Designing a minibinder for an actinomycete monooxygenase

How can a small helical protein grip a surface where greasy side chains lie among charged ones? Burying nonpolar groups is favorable, but taking water away from a charge is costly unless a partner replaces it. The target, an antibiotic biosynthesis monooxygenase from Actinomycetes, poses this problem at a site made of helices, a strand and nearby loops. All structures and binding effects here are computed, and none is measured.

Target sequence: MAYVVLATWIAKPGEADAIRKILETVTPGNRAEEKVLAFQAHVSKDDPNTFVLYEKYADASGYADHRGTEAFKTHVLGDAIPRLADRTVREFETIE

Starting binder, 87 residues: MSSAEEILELLEEAEKESVELLKSDGASEEIIEKLKRNFEEAKRLAAEGSPKLVDFLYLVIEDMARENQFNLTRILYDLIKGIVASL

Predicted complex (target, then binder):
Amino acid sequence: MAYVVLATWIAKPGEADAIRKILETVTPGNRAEEKVLAFQAHVSKDDPNTFVLYEKYADASGYADHRGTEAFKTHVLGDAIPRLADRTVREFETIE
Amino acid sequence: MSSAEEILELLEEAEKESVELLKSDGASEEIIEKLKRNFEEAKRLAAEGSPKLVDFLYLVIEDMARENQFNLTRILYDLIKGIVASL
């Protein structure tokens, strides 16, 4: 079984391009993390300010490790989060 | 001014700015009081010269981001950068 995180980010008006660039910047490094099995950011076809992040980890410790990386601290906590109007994070285990 | 005194001054200034921002954003008194308690702990760590101060402040940022206090996270991140520069 794997540990899945689904995050929805809604950018403040005018911030969508910055959020997209941040997600492009962090994705290769996120995918290279030992316990990251998949990492894919998506932009909504209906609302350019809405993003969904699909994150799959080997286990819950993989998600904890991810949030402790310098990339997460710098690019997510220090840059992306202040640009959001809304954020939800939901956590799942895979069926299988 | 000692490194600890400089860091304590940064914490006091950041706390004032953060509380004003939360009030302006309409945050609950519960969130404001939690932030004040976190700053009290940060000041204690700074006064002790604890190596845990910066990591503690990152936990505060993550907690505030989970409370959807997104404007606040920039103030707290800048605080961390200032503290690191003072070390």
């Amino acid at each position: 079984m794997a540990y899945v995180v689904l995050a929805t980010w809604i950018a403040k008006p005018g911030e969508a391009d910055a959020i997209r660039k941040i997600l492009e910047t962090v994705t290769p490094g996120n995918r290279a993390e030992e316990k990251v099995l998949a990492f894919q950011a998506h932009v909504s076809k209906d609302d350019p300010n809405t993003f969904v992040l699909y994150e799959k980890y080997a286990d819950a410790s993989g998600y904890a490790d991810h949030r402790g990386t310098e990339a997460f601290k710098t690019h997510v906590l220090g840059d992306a989060i202040p640009r959001l109007a809304d954020r939800t994070v939901r956590e799942f285990e895979t069926i299988e | 001014m000692s490194s600890a005194e400089e860091i304590l001054e940064l914490l006091e200034e950041a706390e004032k700015e953060s509380v004003e921002l939360l009030k302006s954003d309409g945050a609950s008194e519960e969130i404001i009081e939690k932030l004040k308690r976190n700053f009290e702990e940060a000041k204690r760590l700074a006064a002790e010269g604890s190596p845990k101060l910066v990591d503690f402040l990152y936990l505060v940022i993550e907690d505030m981001a989970r409370e959807n206090q997104f404007n606040l996270t920039r103030i707290l991140y800048d605080l961390i950068k200032g503290i690191v520069a003072s070390l």

Every mutation is in the binder. Each trial is compared with the reference, the best design so far, which is initially the starting binder.

Problem 1. Is predicted binding better after Tyr58Thr, or not?

Solution. Not better: it is far worse. In the reference, this helix 3 tyrosine rests against the target's Lys73. With threonine, the binder has no reliable placement. A short, branched side chain probably cannot cover the surface that the ring reaches.

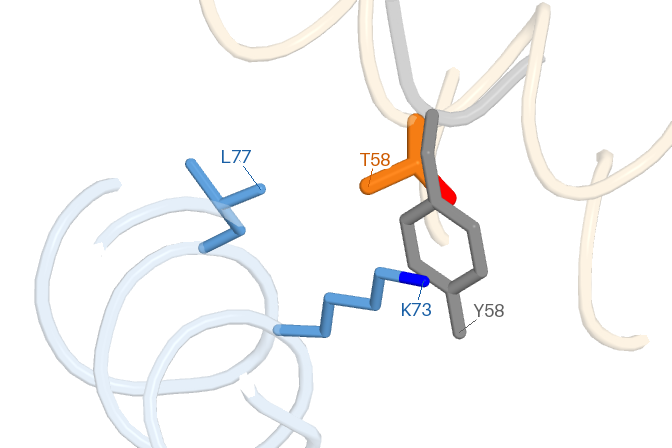
Tyr58Thr beside target Lys73 and Leu77, with the old side chain gray, the new one orange and target residues blue. Dashes in these pictures mark polar contacts in a single prediction; the text counts only contacts that most of the models share.

Problem 2. Does Glu62Tyr retain, exceed or fall short of the reference's predicted binding?

Solution. It roughly retains it. The helix 3 glutamate forms a salt bridge with target Arg67. Tyrosine instead hydrogen-bonds to that residue's backbone and lies against target Arg67, Phe72 and Leu77. Binder Tyr58 also reaches target Leu77, and binder Arg66 no longer sits near the like charge of target Arg67. These gains may simply offset the lost bridge. The reference stays.

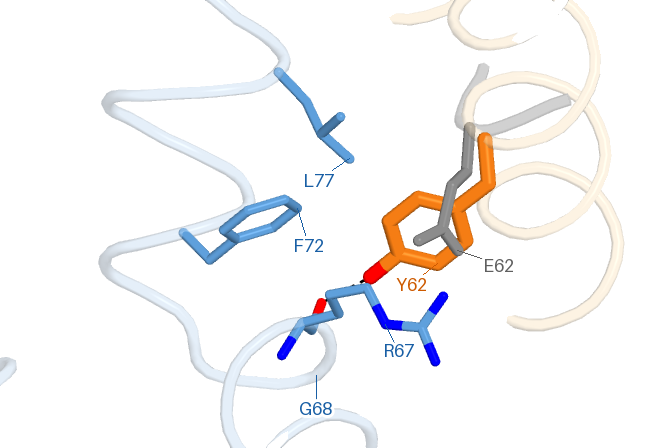
Glu62Tyr with target Arg67, Phe72 and Leu77.

Problem 3. Suppose Glu62Arg, Thr73Trp and Arg74Tyr are introduced together. What happens to binding?

Solution. It is predicted to weaken greatly, and no dependable complex emerges. Arginine at binder position 62 may repel target Arg67. On helix 4, bulky rings replace side chains that touch target Ile81 and Pro82 and could crowd them. No single mutation can be blamed.

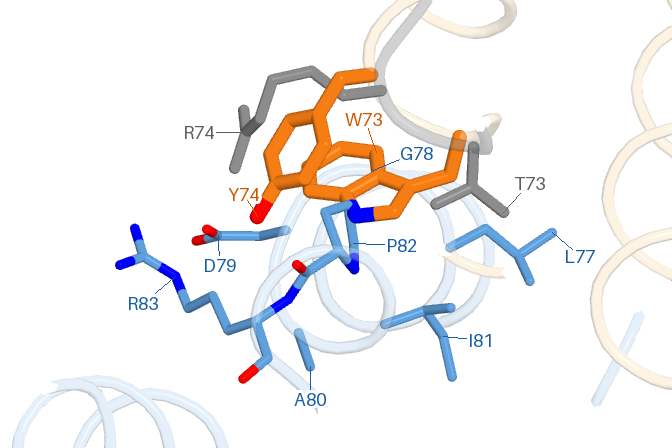
Thr73Trp and Arg74Tyr, overlaid on the reference pose, near target Ile81, Pro82 and Arg83.

Problem 4. Is Arg74Glu expected to make the binder stick better?

Solution. No, predicted binding is far worse. The arginine leans on target Pro82, whereas the variant cannot be placed with confidence. Glutamate both shortens the side chain and reverses its charge, and the contacts do not show which matters.

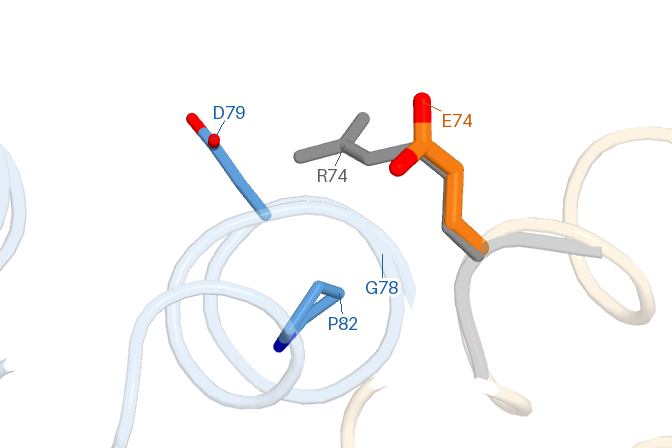
Arg74Glu, overlaid on the reference pose, near target Gly78, Asp79 and Pro82.

Problem 5. Is predicted binding better after Asn68Lys, or not?

Solution. Better, yes, and by a large margin. In the loop between binder helices 3 and 4, asparagine hydrogen-bonds to target Asp86. Lysine forms a salt bridge with that aspartate and a hydrogen bond to the backbone of target Arg87. Its reach and positive charge appear to suit this strand. Asn68Lys enters the reference.

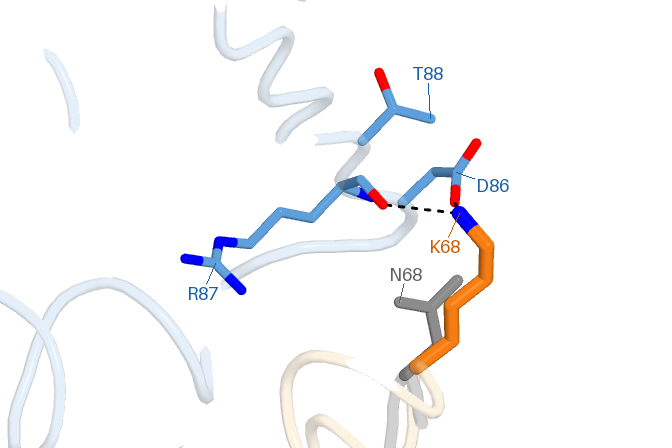
Asn68Lys with target Asp86, Arg87 and Thr88.

Problem 6. Does Tyr77Ala retain, exceed or fall short of the reference's modelled binding?

Solution. It exceeds it. The helix 4 tyrosine touches target Thr74 and Gly78, while alanine keeps only the glycine contact. Glycine has no side chain, so a small partner may let the helices settle together more comfortably. The gain comes even though binder Asp55 now lies near the like charge of target Glu70. Tyr77Ala is carried forward.

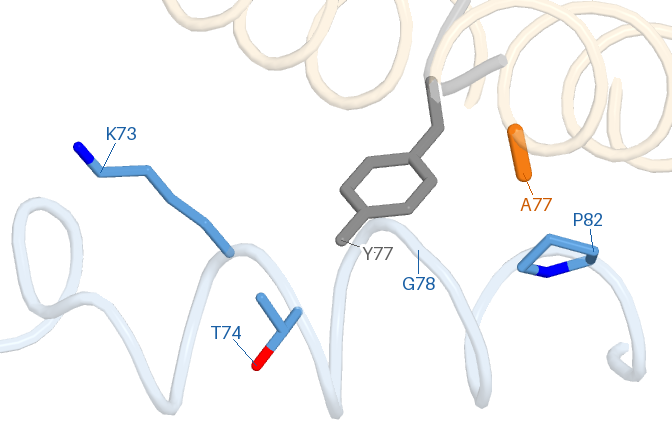
Tyr77Ala with target Thr74 and Gly78.

Problem 7. Suppose Asn71Leu is introduced. What happens to binding?

Solution. Little change is predicted. The helix 4 asparagine hydrogen-bonds to target Lys12, while leucine finds no lasting partner. Elsewhere, binder Ile61 gains contact with target Ile81. Either the hydrogen bond is worth little or the new packing compensates. The reference keeps asparagine.

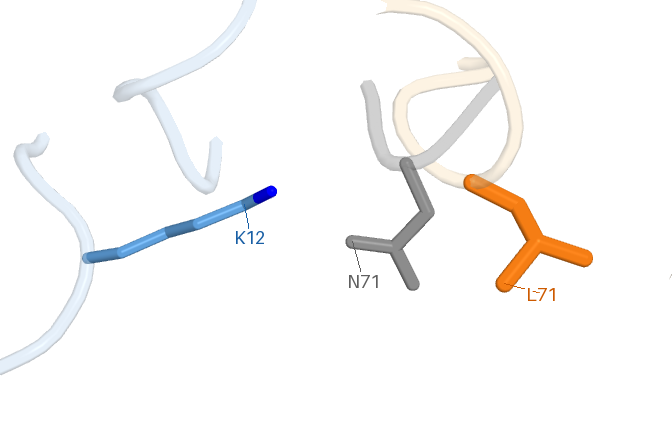
Asn71Leu with target Lys12.

Problem 8. Are Tyr58Phe, Arg74Asp and Ala77Asp together expected to make the binder stick better?

Solution. No, they make predicted binding much worse and leave the placement uncertain. Phenylalanine keeps the ring that now meets target Lys73 and Leu77, but lacks the hydroxyl. The aspartates put negative charges where the binder touches target Pro82 and Gly78, neither of which offers a countercharge. That may be costly, though the effects cannot be separated.

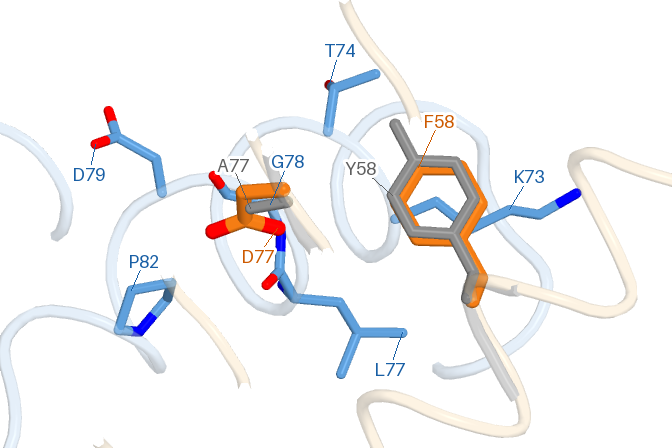
Tyr58Phe and Ala77Asp, overlaid on the reference pose, near target Lys73, Leu77 and Gly78.

Problem 9. Is computed binding better after Asn71Arg, or not?

Solution. Not better: it is worse. The hydrogen bond to target Lys12 disappears, and arginine makes no persistent contact in return. Leucine loses the same bond without a net penalty, so the trouble may be a positive charge in the neighborhood of that lysine.

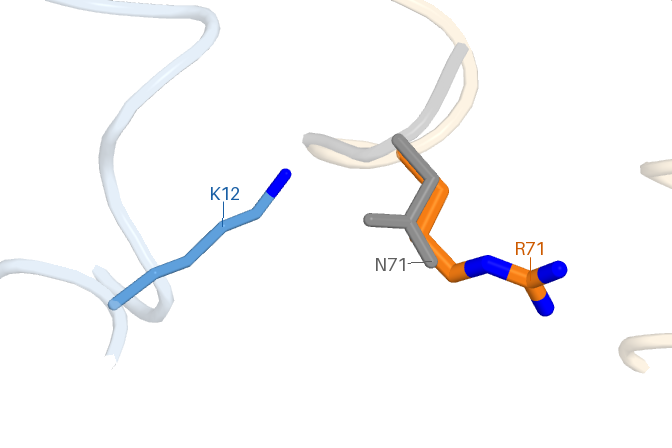
Asn71Arg with target Lys12.

Problem 10. Does a variant with Glu62Lys, Phe70Ser and Asn71Val retain, exceed or fall short of the reference's predicted binding?

Solution. It falls far short, with no trustworthy bound arrangement. Binder Phe70, on helix 4, lies across target Ile81, Leu84, Ala85, Asp86 and Arg87, a patch too broad for serine to cover. The other mutations remove the binder's partners for target Arg67 and Lys12. Losing the ring is a plausible cause, but it is not tested alone.

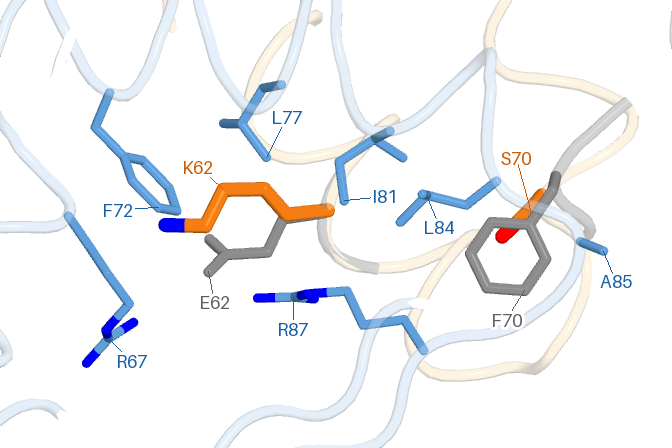
Phe70Ser and Glu62Lys, overlaid on the reference pose, near target Arg67, Ile81 and Leu84.

Problem 11. Suppose Ile61Phe, Asn71Tyr and Arg74Leu are introduced together. What happens to binding?

Solution. It is expected to weaken sharply. In the reference, binder Ile61 on helix 3 meets target Leu77, while binder Asn71 and Arg74 meet target Lys12 and Pro82. The new rings may not fit, and leucine may lack arginine's reach. Without a credible complex, the cause stays open.

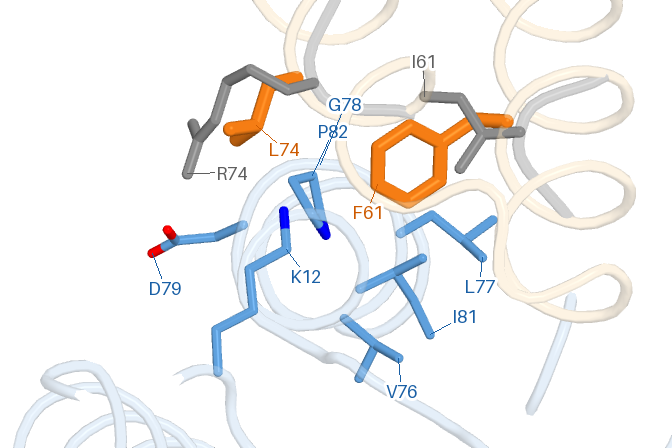
Arg74Leu and Ile61Phe, overlaid on the reference pose, near target Leu77, Ile81 and Pro82.

Problem 12. Are Asp25Glu, Arg66Asn and Ser86Val together expected to make the binder stick better?

Solution. Yes, predicted binding improves. Binder Arg66, on helix 3, has no stable partner in the reference, whereas asparagine hydrogen-bonds to target Arg87. A neutral amide plausibly suits this positively charged area. Binder positions 25 in helix 1 and 86 in helix 4 make no lasting target contact before or after, but may contribute indirectly. All three mutations enter the reference.

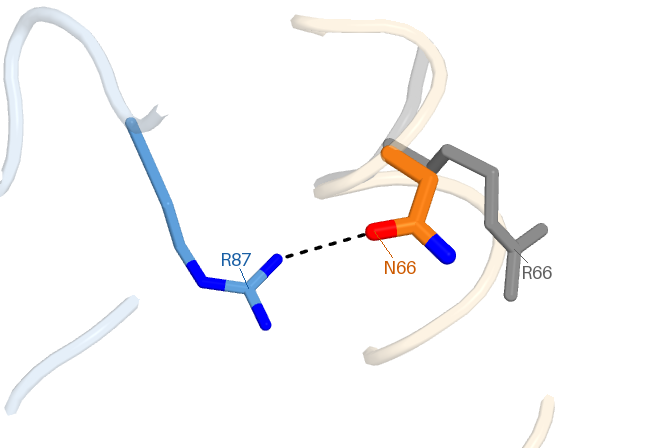
Arg66Asn with target Arg87.

Problem 13. Is modelled binding better after Phe70Leu, Asn71Asp and Arg74Glu, or not?

Solution. It is worse. Leucine still touches target Leu84, Ala85 and Asp86 but loses Ile81 and Arg87, and binder Ala65 also loses target Ile81. Both new acids form salt bridges with target Lys12, the glutamate keeps contact with target Pro82, and binder Lys68 gains a hydrogen bond to target Thr88. The polar gains seem not to repay the lost packing. Unlike in trial 4, Arg74Glu here permits a defined complex, so its effect appears to depend on context.

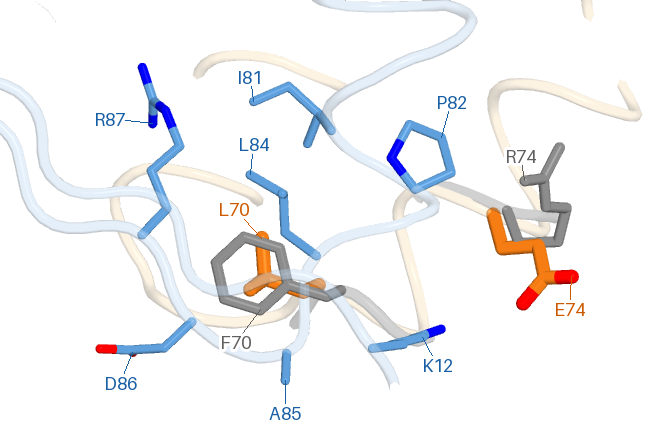
Phe70Leu and Arg74Glu with target Lys12, Ile81, Pro82 and Leu84 through Arg87.

Problem 14. Does Ile61Trp retain, exceed or fall short of the reference's computed binding?

Solution. It falls far short. Isoleucine nestles against target Leu77, but with tryptophan the binder's position becomes uncertain. Both side chains are hydrophobic, which suggests that the large, rigid indole is a poor fit for the space.

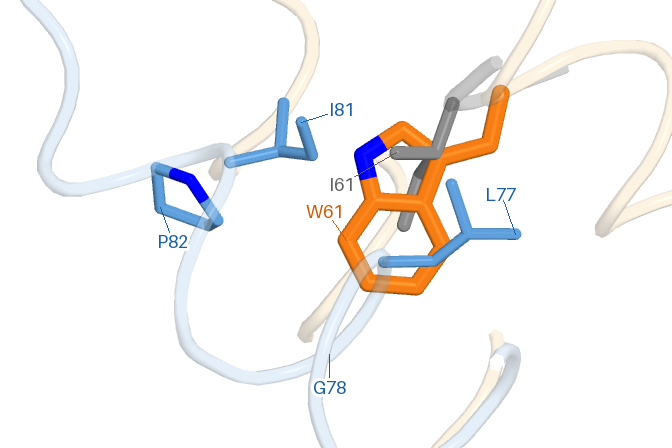
Ile61Trp with target Leu77, Gly78 and Ile81.

Problem 15. Suppose Lys68Glu is introduced. What happens to binding?

Solution. It is predicted to weaken. The salt bridge to target Asp86 gives way to neighboring negative charges, and the hydrogen bond to the backbone of target Arg87 is lost. Binder Phe70 also loses contact with target Ile81. Together with trial 5, this suggests that the loop benefits from a positive hydrogen-bond donor.

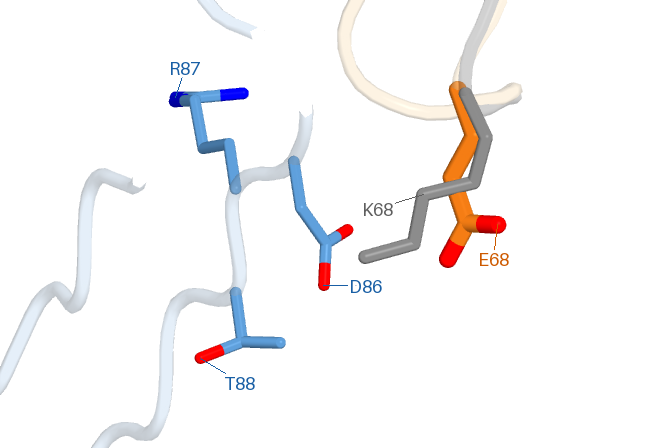
Lys68Glu with target Asp86, Arg87 and Thr88.

Problem 16. Is Glu62Asn expected to make the binder stick better?

Solution. No, predicted binding stays roughly level. Asparagine gives up the salt bridge with target Arg67, keeps contact with target Leu77 and hydrogen-bonds to target Arg87. As with tyrosine, other contacts seem able to stand in for the bridge. The reference keeps glutamate.

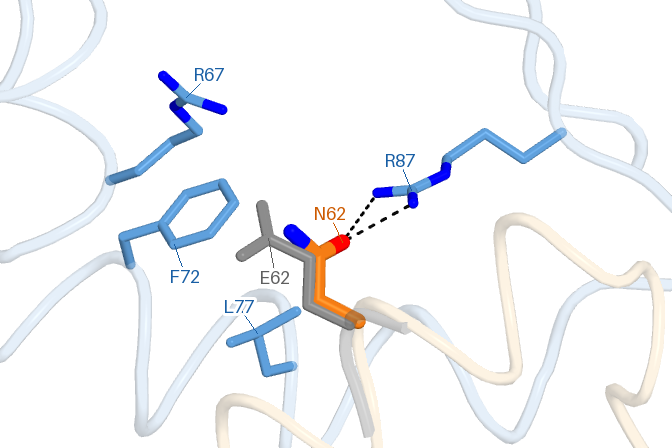
Glu62Asn with target Arg67, Leu77 and Arg87.

Problem 17. Is predicted binding better after Asn66Leu, Lys68Glu and Ala77Lys, or not?

Solution. It is far worse, and no convincing complex results. Leucine cannot supply asparagine's hydrogen bond to target Arg87, glutamate may repel target Asp86, and lysine puts a long, charged chain where alanine meets target Gly78. Lys68Glu alone costs less, so one or both of the others probably add to the loss.

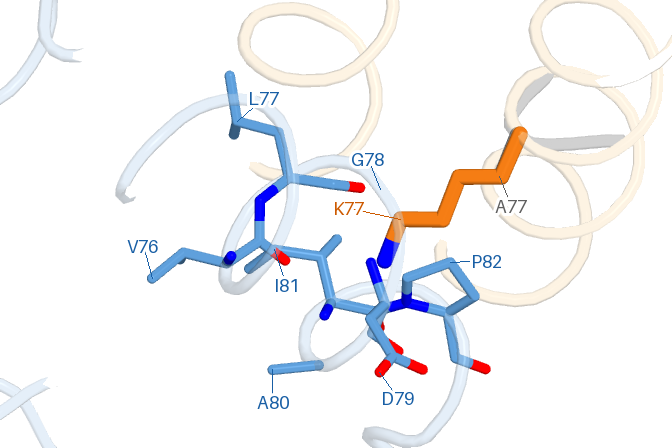
Ala77Lys, overlaid on the reference pose, near target Leu77, Gly78 and Asp79.

Problem 18. Does a variant with Tyr58Met, Ile61Trp and Arg74Val retain, exceed or fall short of the reference's modelled binding?

Solution. It falls far short and cannot be positioned reliably. The mutations reshape side chains that rest on target Lys73, Leu77 and Pro82. Ile61Trp alone causes a large predicted loss, so this trial says little about the methionine or valine.

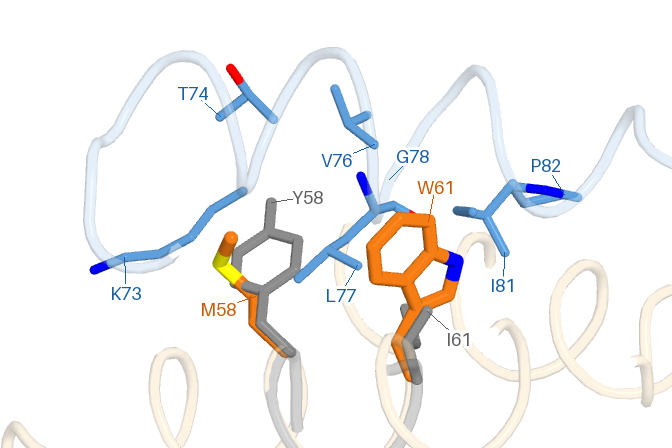
Tyr58Met and Ile61Trp, overlaid on the reference pose, near target Lys73, Leu77 and Ile81.

The best design overall is the variant from trial 12, carrying Asp25Glu, Arg66Asn, Asn68Lys, Tyr77Ala and Ser86Val. Its predicted binding is far better than that of the starting binder, and its interface is modelled with confidence.

Final sequence: MSSAEEILELLEEAEKESVELLKSEGASEEIIEKLKRNFEEAKRLAAEGSPKLVDFLYLVIEDMANEKQFNLTRILADLIKGIVAVL

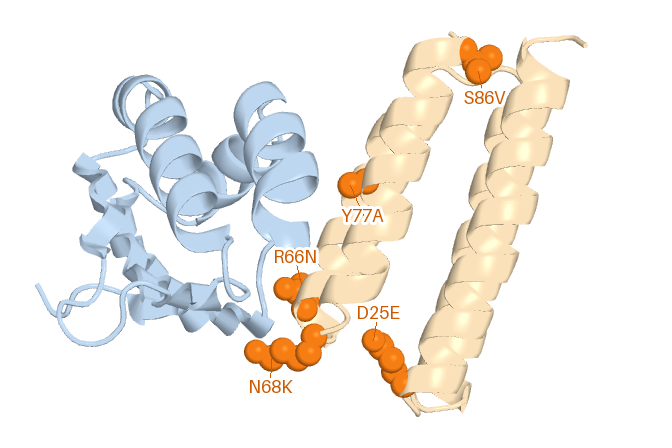
The whole final complex, with the target pale blue, the binder pale orange and side chains that differ from the start as orange spheres.

What does this target want from a binder? The predictions favor closely fitted packing bordered by matched polar groups. The clearest gain comes from lysine at binder position 68, pairing with target Asp86 and the backbone of target Arg87. For packing, they favor binder Tyr58 against target Lys73 and Leu77, binder Ile61 against target Leu77, and a small binder Ala77 opposite target Gly78. Binder Arg74 is best kept against target Pro82. The broad ring of binder Phe70 and the amide of binder Asn66 also look useful, though that evidence comes from combined mutations.

There is more freedom at binder position 62, where glutamate, tyrosine and asparagine fare alike, and at 71, which accepts asparagine or leucine. The predictions advise against threonine at binder position 58, tryptophan at 61, negative charge at 68 or 74, and arginine at 71. They also caution against giving up packing around target Ile81 in exchange for extra salt bridges.